Engineer: The target is the HupH hydrogenase expression protein from Aquificales: MLMNAVPILYEIQKALEDFIKTGQNHIIYTNKIPLSEEDKEFLLDVLGEGSIKIEYKSKREYITFKETSLIGVWLGVVHDVERKPILEILEINSFPFMLQAPKEDMEDSIKRLKDILKDFENKGGKDYV

The starting design is a 67-residue minibinder: NDDDIEFKVQIRKLNEGAARRLAKTAREFFGRLARMIERGDSPSAVHRMAALVQAFEDAVADYERRK

Structure prediction before any mutation:
């Protein structure tokens, strides 16, 4: 009946408790969970609607976040260039992390990590293990 | 350029707490923006953060006009 909705609510509760204690965010990838129509209706009813709605649009991305009635719990949807949903999440955070870490910053981090790993390889690798 | 961006932020209901949270976040993100500029972050990363701060401030101002 409510096979996957109730476990999601318990996961949300724990994530909120953990966020209050440590500041650690949490993401639930709901598009990867098999949810019956009954599960979806129950989950959406409990989550409800909050007041804040955020849209981010670029040439390559369309991302929406809606605040639920549970403060700190956000419904996020990532769309492709054709406006098709490709990722659906619940993010537990004071403000959605995805909007704080632009893609360009993550690409720079990848470049930096590649340089670090290349230096490790140039030193024979063994000295760092 | 491939990353022309737009943020739209809206406070849908009469919720002063939401407006205060956005205003606080905008101030915190403005501080982050200053640090990004100082350390020489990419122009597109700086632009994205500036657009986000502006969108928060616009949402708060719009809320204040409506309430």
């Amino acid at each position: 009946m409510l096979m996957n909705a109730v476990p999601i609510l318990y996961e949300i509760q724990k994530a909120l408790e953990d966020f209050i204690k440590t500041g650690q965010n949490h993401i639930i990838y709901t598009n990867k969970i098999p949810l019956s129509e009954e599960d979806k209706e129950f989950l959406l009813d409990v989550l409800g609607e909050g007041s804040i709605k955020i849209e981010y649009k670029s040439k390559r991305e369309y991302i929406t976040f809606k605040e639920t009635s549970l403060i700190g719990v956000w419904l996020g949807v990532v769309h492709d260039v054709e406006r098709k949903p490709i990722l659906e999440i619940l993010e537990i955070n004071s403000f959605p992390f995805m909007l704080q870490a632009p893609k360009e910053d993550m690409e720079d981090s990848i470049k930096r990590l590649k340089d670090i790993l290349k230096d490790f390889e140039n030193k024979g690798g063994k000295d760092y293990v | 350029n491939d990353d022309d961006i737009e943020f739209k932020v809206q406070i849908r209901k009469l919720n002063e707490g939401a407006a205060r949270r956005l205003a606080k976040t905008a101030r915190e993100f403005f501080g982050r923006l200053a640090r990004m500029i100082e350390r020489g972050d990419s122009p597109s990363a700086v632009h994205r953060m500036a657009a986000l701060v502006q969108a928060f401030e616009d949402a708060v101002a719009d809320y204040e006009r409506r309430k």

Where does it sit?

Analyst: Its strand pairs with the target's backbone from S51 to K57. Its first helix lies against target I52, E67, I71, F95 and Q100, and its second meets target Y56, F95 and P102. All structures and binding outcomes here are computed, not measured.

Engineer: Take that as the template, to be replaced whenever a design improves on it. Binder I5, in the opening loop, rests against target Y56. Does I5V outperform the template?

Analyst: No, it is predicted to underperform. Valine still touches Y56, but with one carbon fewer it probably covers less of the ring.

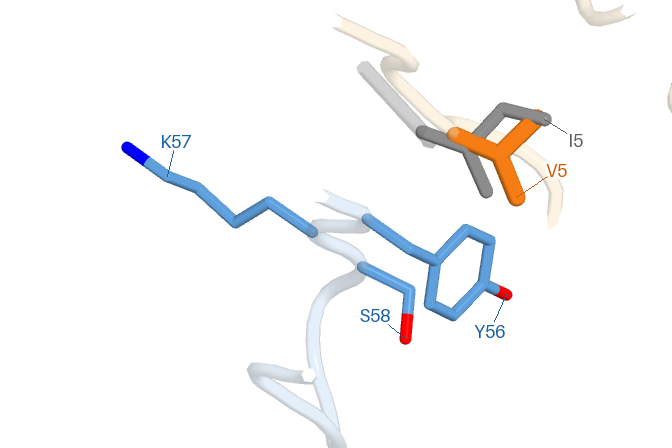
I5V, with the old side chain in gray, the new one in orange, and target Y56, K57 and S58 in blue. Only one of the repeated predictions is pictured each time, with dashes for its possible hydrogen bonds; the text goes by what most predictions agree on, which may be fewer bonds.

Engineer: F7, on the binder's strand, also leans on target Y56. If we make F7W, do we lose affinity?

Analyst: Yes, predicted affinity falls. The design has no reliable placement on the target, so its contacts are unknown. The larger indole may fit poorly beside Y56.

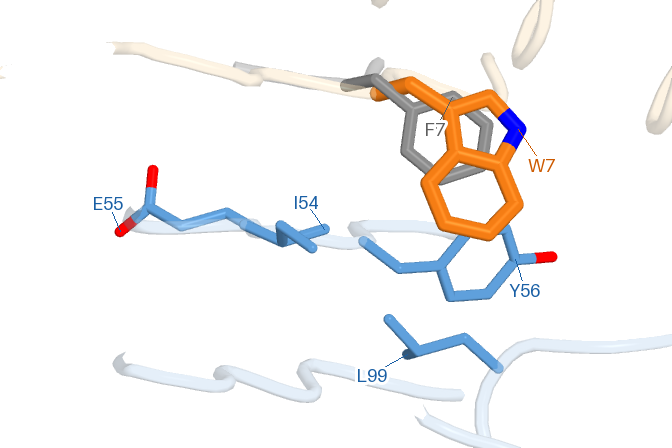
F7W beside target I54, E55, Y56 and L99.

Engineer: R48, in the binder's second helix, hydrogen-bonds to target Y56 and lies against it and P102. Would dropping R48V from the panel mean missing a better binder?

Analyst: No, drop it; predicted binding declines sharply, and no dependable complex emerges. Valine is short, cannot hydrogen-bond through its side chain and suits helices poorly, any of which could matter.

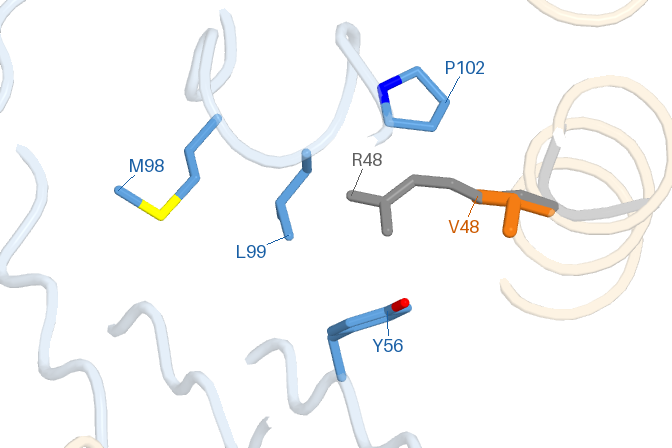
R48V laid onto the template's pose, with target Y56, M98, L99 and P102.

Engineer: Binder E6 pairs backbones with target K57, and K13, in the loop after the strand, hydrogen-bonds to the backbone of target E49. Does E6K/K13R beat the template?

Analyst: No, it is expected to bind less well, and its position is uncertain. A lysine near target K57 might be repelled, but the two substitutions cannot be judged separately.

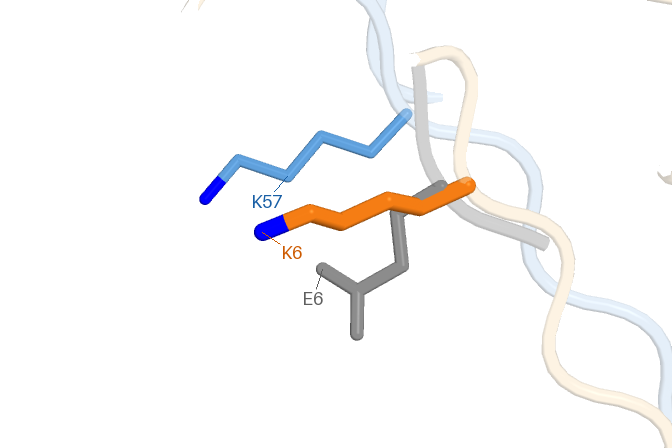
E6K next to target K57.

Engineer: In the binder's loops, D4 only grazes target K57, S58 and K59, and S42 has no consistent partner. Does D4I/S42N cost affinity?

Analyst: No, predicted affinity is kept. I4 grazes the same residues and N42 finds no lasting contact, so both seem peripheral. The template stays.

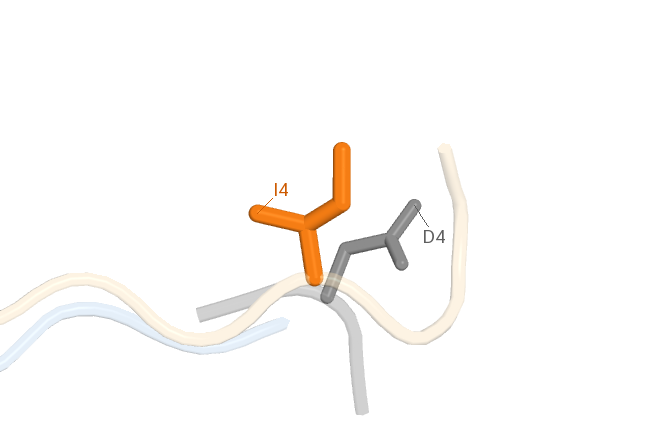
D4I, with no target residue near enough to be drawn.

Engineer: In the binder's first helix, R21 forms a salt bridge with target E67 and lies against I71, while F29 meets target F95. Would we miss a better binder by dropping R21N/F29A?

Analyst: No, modelled binding is far weaker, with no trustworthy pose. Asparagine lacks arginine's charge and reach, and alanine removes an aromatic ring. Either loss could be responsible.

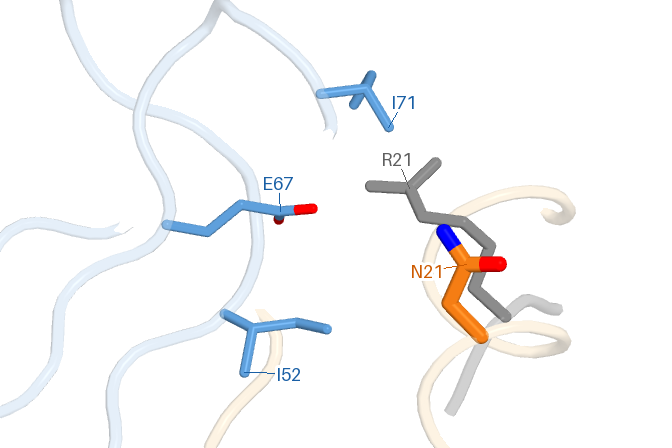
R21N with target I52, E67 and I71.

Engineer: Binder F7 touches target Y56, and F56, in the binder's second helix, touches target F95. Does F7H/F56W outperform the template?

Analyst: No, it is predicted to do far worse and cannot be placed reliably. A more polar ring at 7 may weaken packing, or a bulkier one at 56 may crowd it.

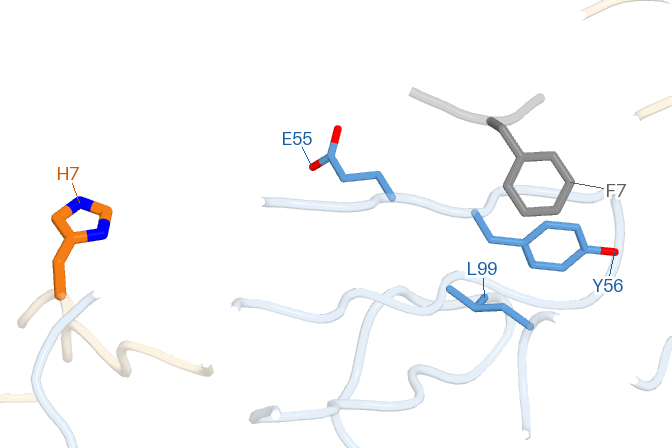
F7H overlaid on the template's pose, with target E55, Y56 and L99.

Engineer: If we make R21W alone, replacing the arginine that meets target E67 and I71, do we lose affinity?

Analyst: Yes, computed affinity falls steeply, and the pose is unresolved. This isolates position 21, where a large hydrophobic ring apparently cannot replace a flexible, charged partner for E67.

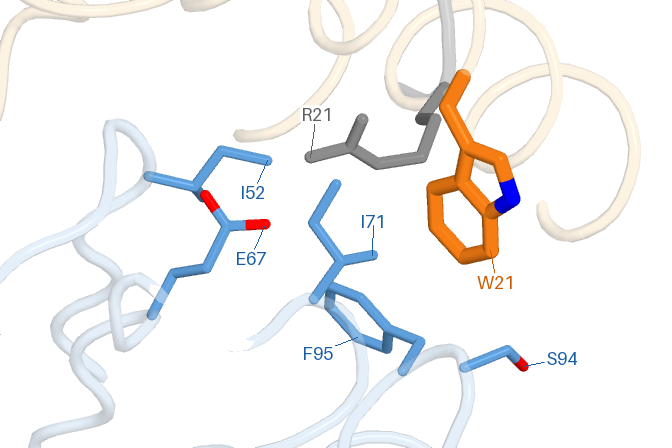
R21W laid onto the template's pose, with target I52, E67, I71 and F95.

Engineer: R21G/R32M changes that same partner of target E67, plus first-helix R32, which hydrogen-bonds to target Q100. Would skipping it forfeit a better binder?

Analyst: No, expected binding declines greatly, with no convincing complex. Both polar side chains are gone, and glycine may loosen the helix. The separate effect of R32M is unknown.

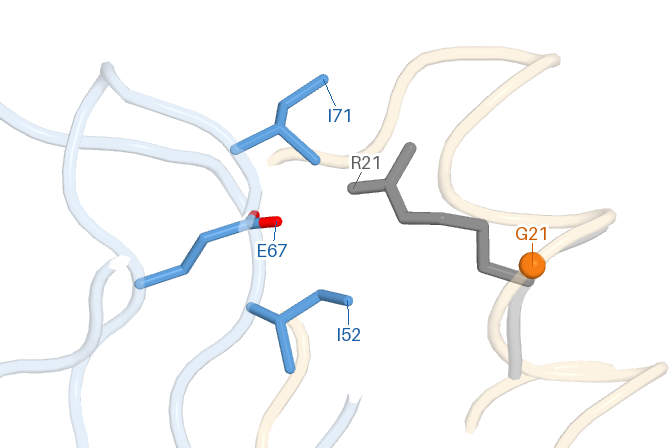
R21G overlaid on the template's pose, with target I52, E67 and I71.

Engineer: Back to binder R48, which contacts target Y56 and P102. Does R48H outperform the template?

Analyst: Yes, by a wide predicted margin. Histidine gives up the hydrogen bond to Y56, nestles against target Y56 and A101, and hydrogen-bonds to the backbone of L99. Elsewhere, binder D4 gains a salt bridge with target K59, and binder T25 meets target F95. A more compact polar side chain may let the helices settle closer. R48H joins the template.

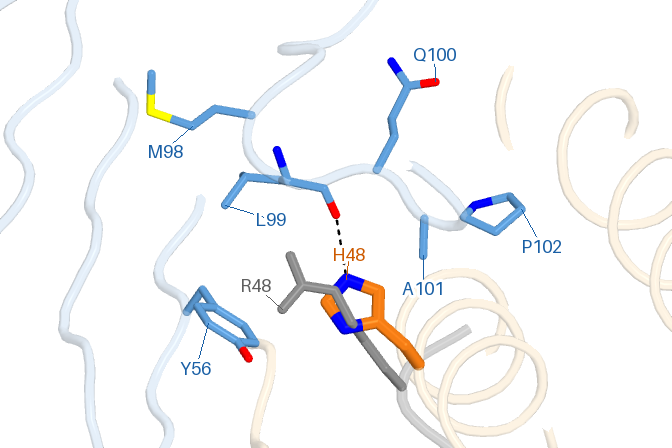
R48H among target Y56, L99, A101 and P102.

Engineer: In this template, first-helix L22 just brushes target I52. If we make L22E, do we lose affinity?

Analyst: Yes, predicted affinity drops heavily, and no reliable pose remains. Though leucine's contact is light, a carboxylate is probably costly in these nonpolar surroundings, and it might disturb the binder's own packing.

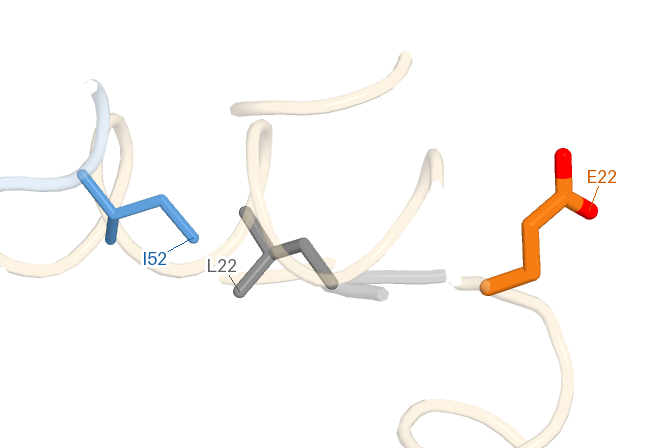
L22E laid onto the template's pose, beside target I52.

Engineer: Binder R21 still engages target E67 and I71, while second-helix A45 skims target A101. Would leaving out R21K/A45M mean missing a better binder?

Analyst: No, leave it out; modelled binding is much weaker and the placement doubtful. Lysine keeps the charge but may miss arginine's hydrogen-bonding geometry, or methionine may be too large near A101.

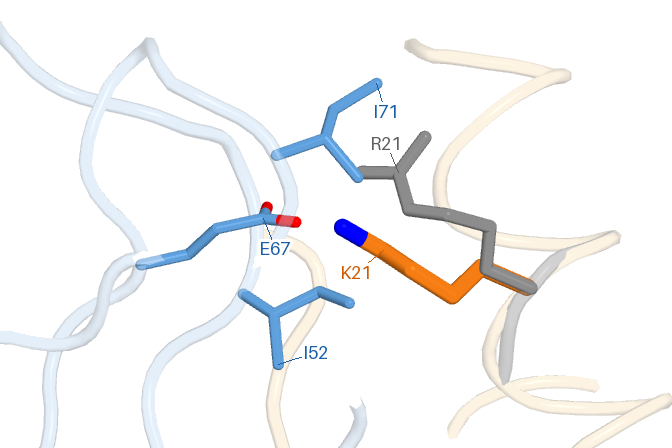
R21K overlaid on the template's pose, with target I52, E67 and I71.

Engineer: N15, in the loop before the binder's first helix, touches and hydrogen-bonds to target S51. Does N15D outperform the template?

Analyst: Yes, it is predicted to bind better. Aspartate keeps both interactions, and relative to the template, binder K13 gains contact with target G50 and a hydrogen bond to the backbone of E49. A charged acceptor may hold the serine more firmly and steady the loop. N15D is carried forward with R48H.

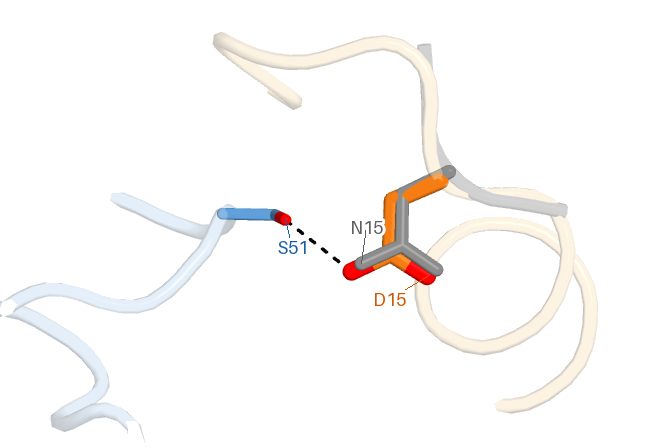
N15D beside target S51.

Engineer: Binder H48 now lies against target Y56 and P102 and bonds to the L99 backbone. Does H48L cost affinity?

Analyst: Yes, computed affinity falls. Leucine retains only the Y56 contact. Its side chain cannot hydrogen-bond, which suggests that the link to L99 is part of histidine's advantage.

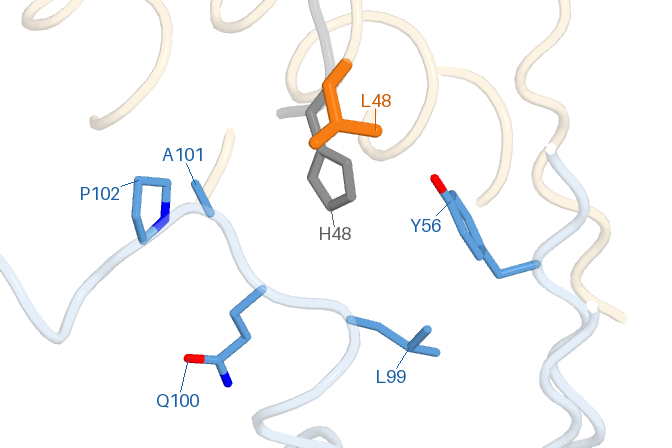
H48L with target Y56, L99, A101 and P102.

Engineer: The binder's terminal N1 has only a glancing contact with target K59, as does strand residue I11 with target S51. If we drop N1E/I11Y, do we miss a better binder?

Analyst: No, predicted binding declines. E1 has no stable contact, and Y11 still only grazes S51. Binder R12 gains packing against target S51 and I52, but binder K13 loses its hold on target E49 and G50. That rearrangement may be the cost, though neither substitution is isolated.

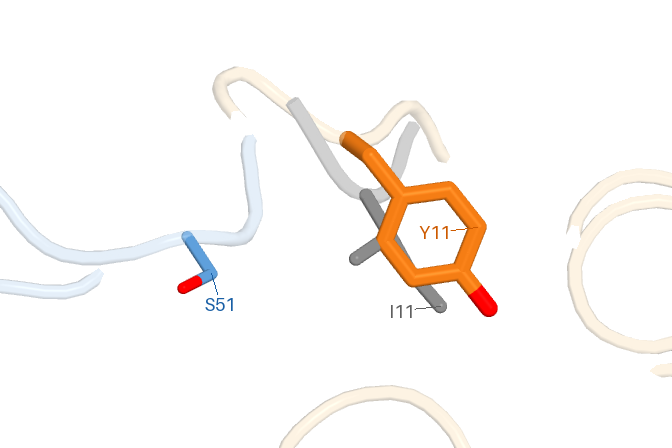
I11Y near target S51.

Engineer: Binder E6 pairs with the backbone of target K57, and binder F29 rests on target F95 and Q100. Does E6Y/F29V beat the template?

Analyst: No, it is expected to underperform. Y6 keeps the backbone bond and adds packing against K57, while V29 has no regular contact with the target. Losing the ring at 29 plausibly outweighs any gain at 6.

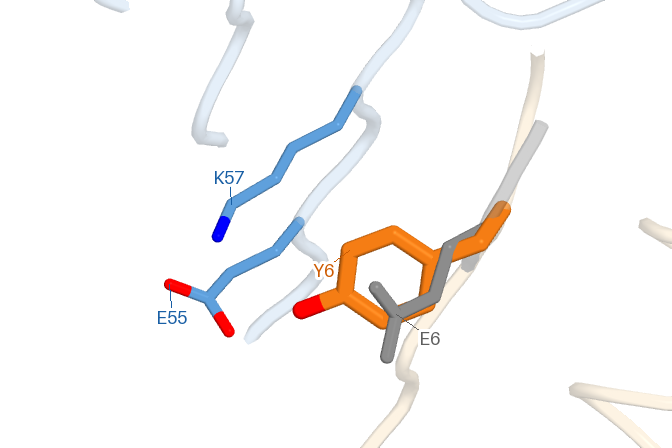
E6Y with target E55 and K57.

Engineer: Binder loop residue R12 forms a salt bridge with target E49, bonds to the backbones of G50 and S51, and lies along K53. Binder F56 meets target F95. If we make R12L/F56I, do we lose affinity?

Analyst: No, we gain predicted affinity. L12 loses the E49 and G50 interactions but keeps those with S51 and K53, and I56 still meets F95. Binder D2, L22 and H48 gain contacts with target E104, F95 and A101, respectively. Better overall seating may offset the lost bonds, but neither substitution can take the credit alone. Both enter the template.

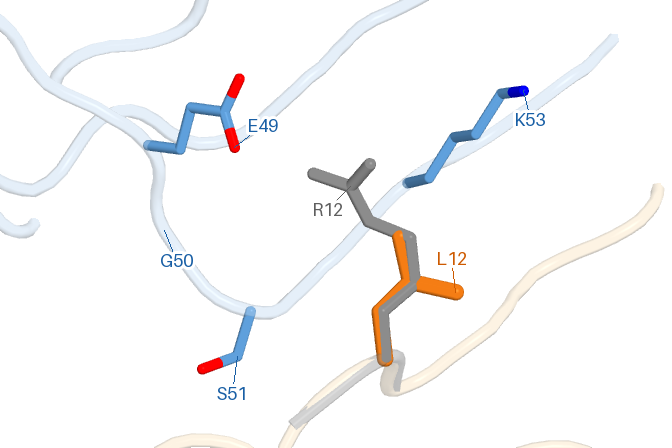
R12L with target E49, G50, S51 and K53.

Engineer: Here binder H48 touches target Y56, A101 and P102 and bonds to the L99 backbone. Would dropping H48Q mean missing a better binder?

Analyst: No, it is predicted to bind about the same. Glutamine keeps the L99 bond and the P102 contact. Binder F7 gains contact with target L99, while binder D2 leaves target E104. The shared hydrogen bond probably matters more than histidine's ring. The template keeps H48.

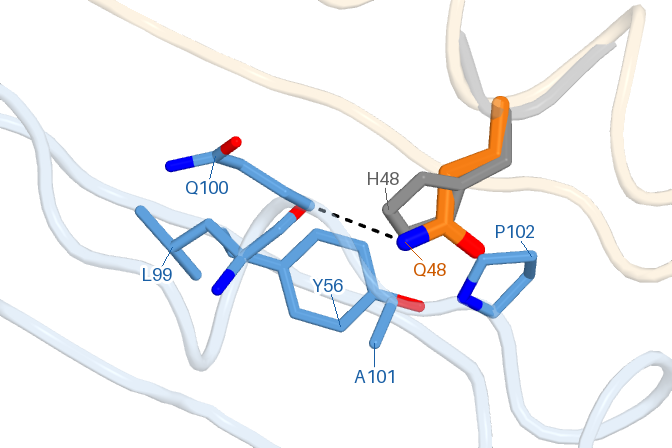
H48Q among target Y56, L99, A101 and P102.

Engineer: Which design comes out best overall?

Analyst: R12L/N15D/R48H/F56I, which has a confidently modelled interface and is predicted to bind far better than the start: NDDDIEFKVQILKLDEGAARRLAKTAREFFGRLARMIERGDSPSAVHHMAALVQAIEDAVADYERRK

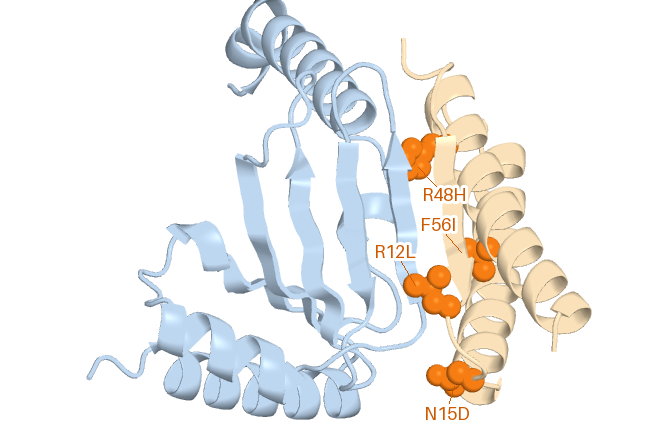
The final complex, with the target in pale blue, the binder in pale orange and the side chains that differ from the start as orange spheres.

Engineer: So what does this target want from a binder?

Analyst: The predictions favor a strand paired through binder positions 6, 8, 10 and 12, with I5 and F7 against target Y56. At 48 they favor a medium-sized polar side chain, histidine or glutamine, that bonds to the backbone of target L99. They also favor arginine at 21 facing target E67, aspartate at 15 facing target S51, and a hydrophobic surface of L22, F29 and I56 around target F95. L12 and I56 are supported only as a pair.

They argue against shortening I5 to valine, enlarging F7 to tryptophan, putting glutamate at 22, or using valine or leucine at 48. Every design that replaces R21 is predicted to bind far worse, although only tryptophan appears there as a lone substitution.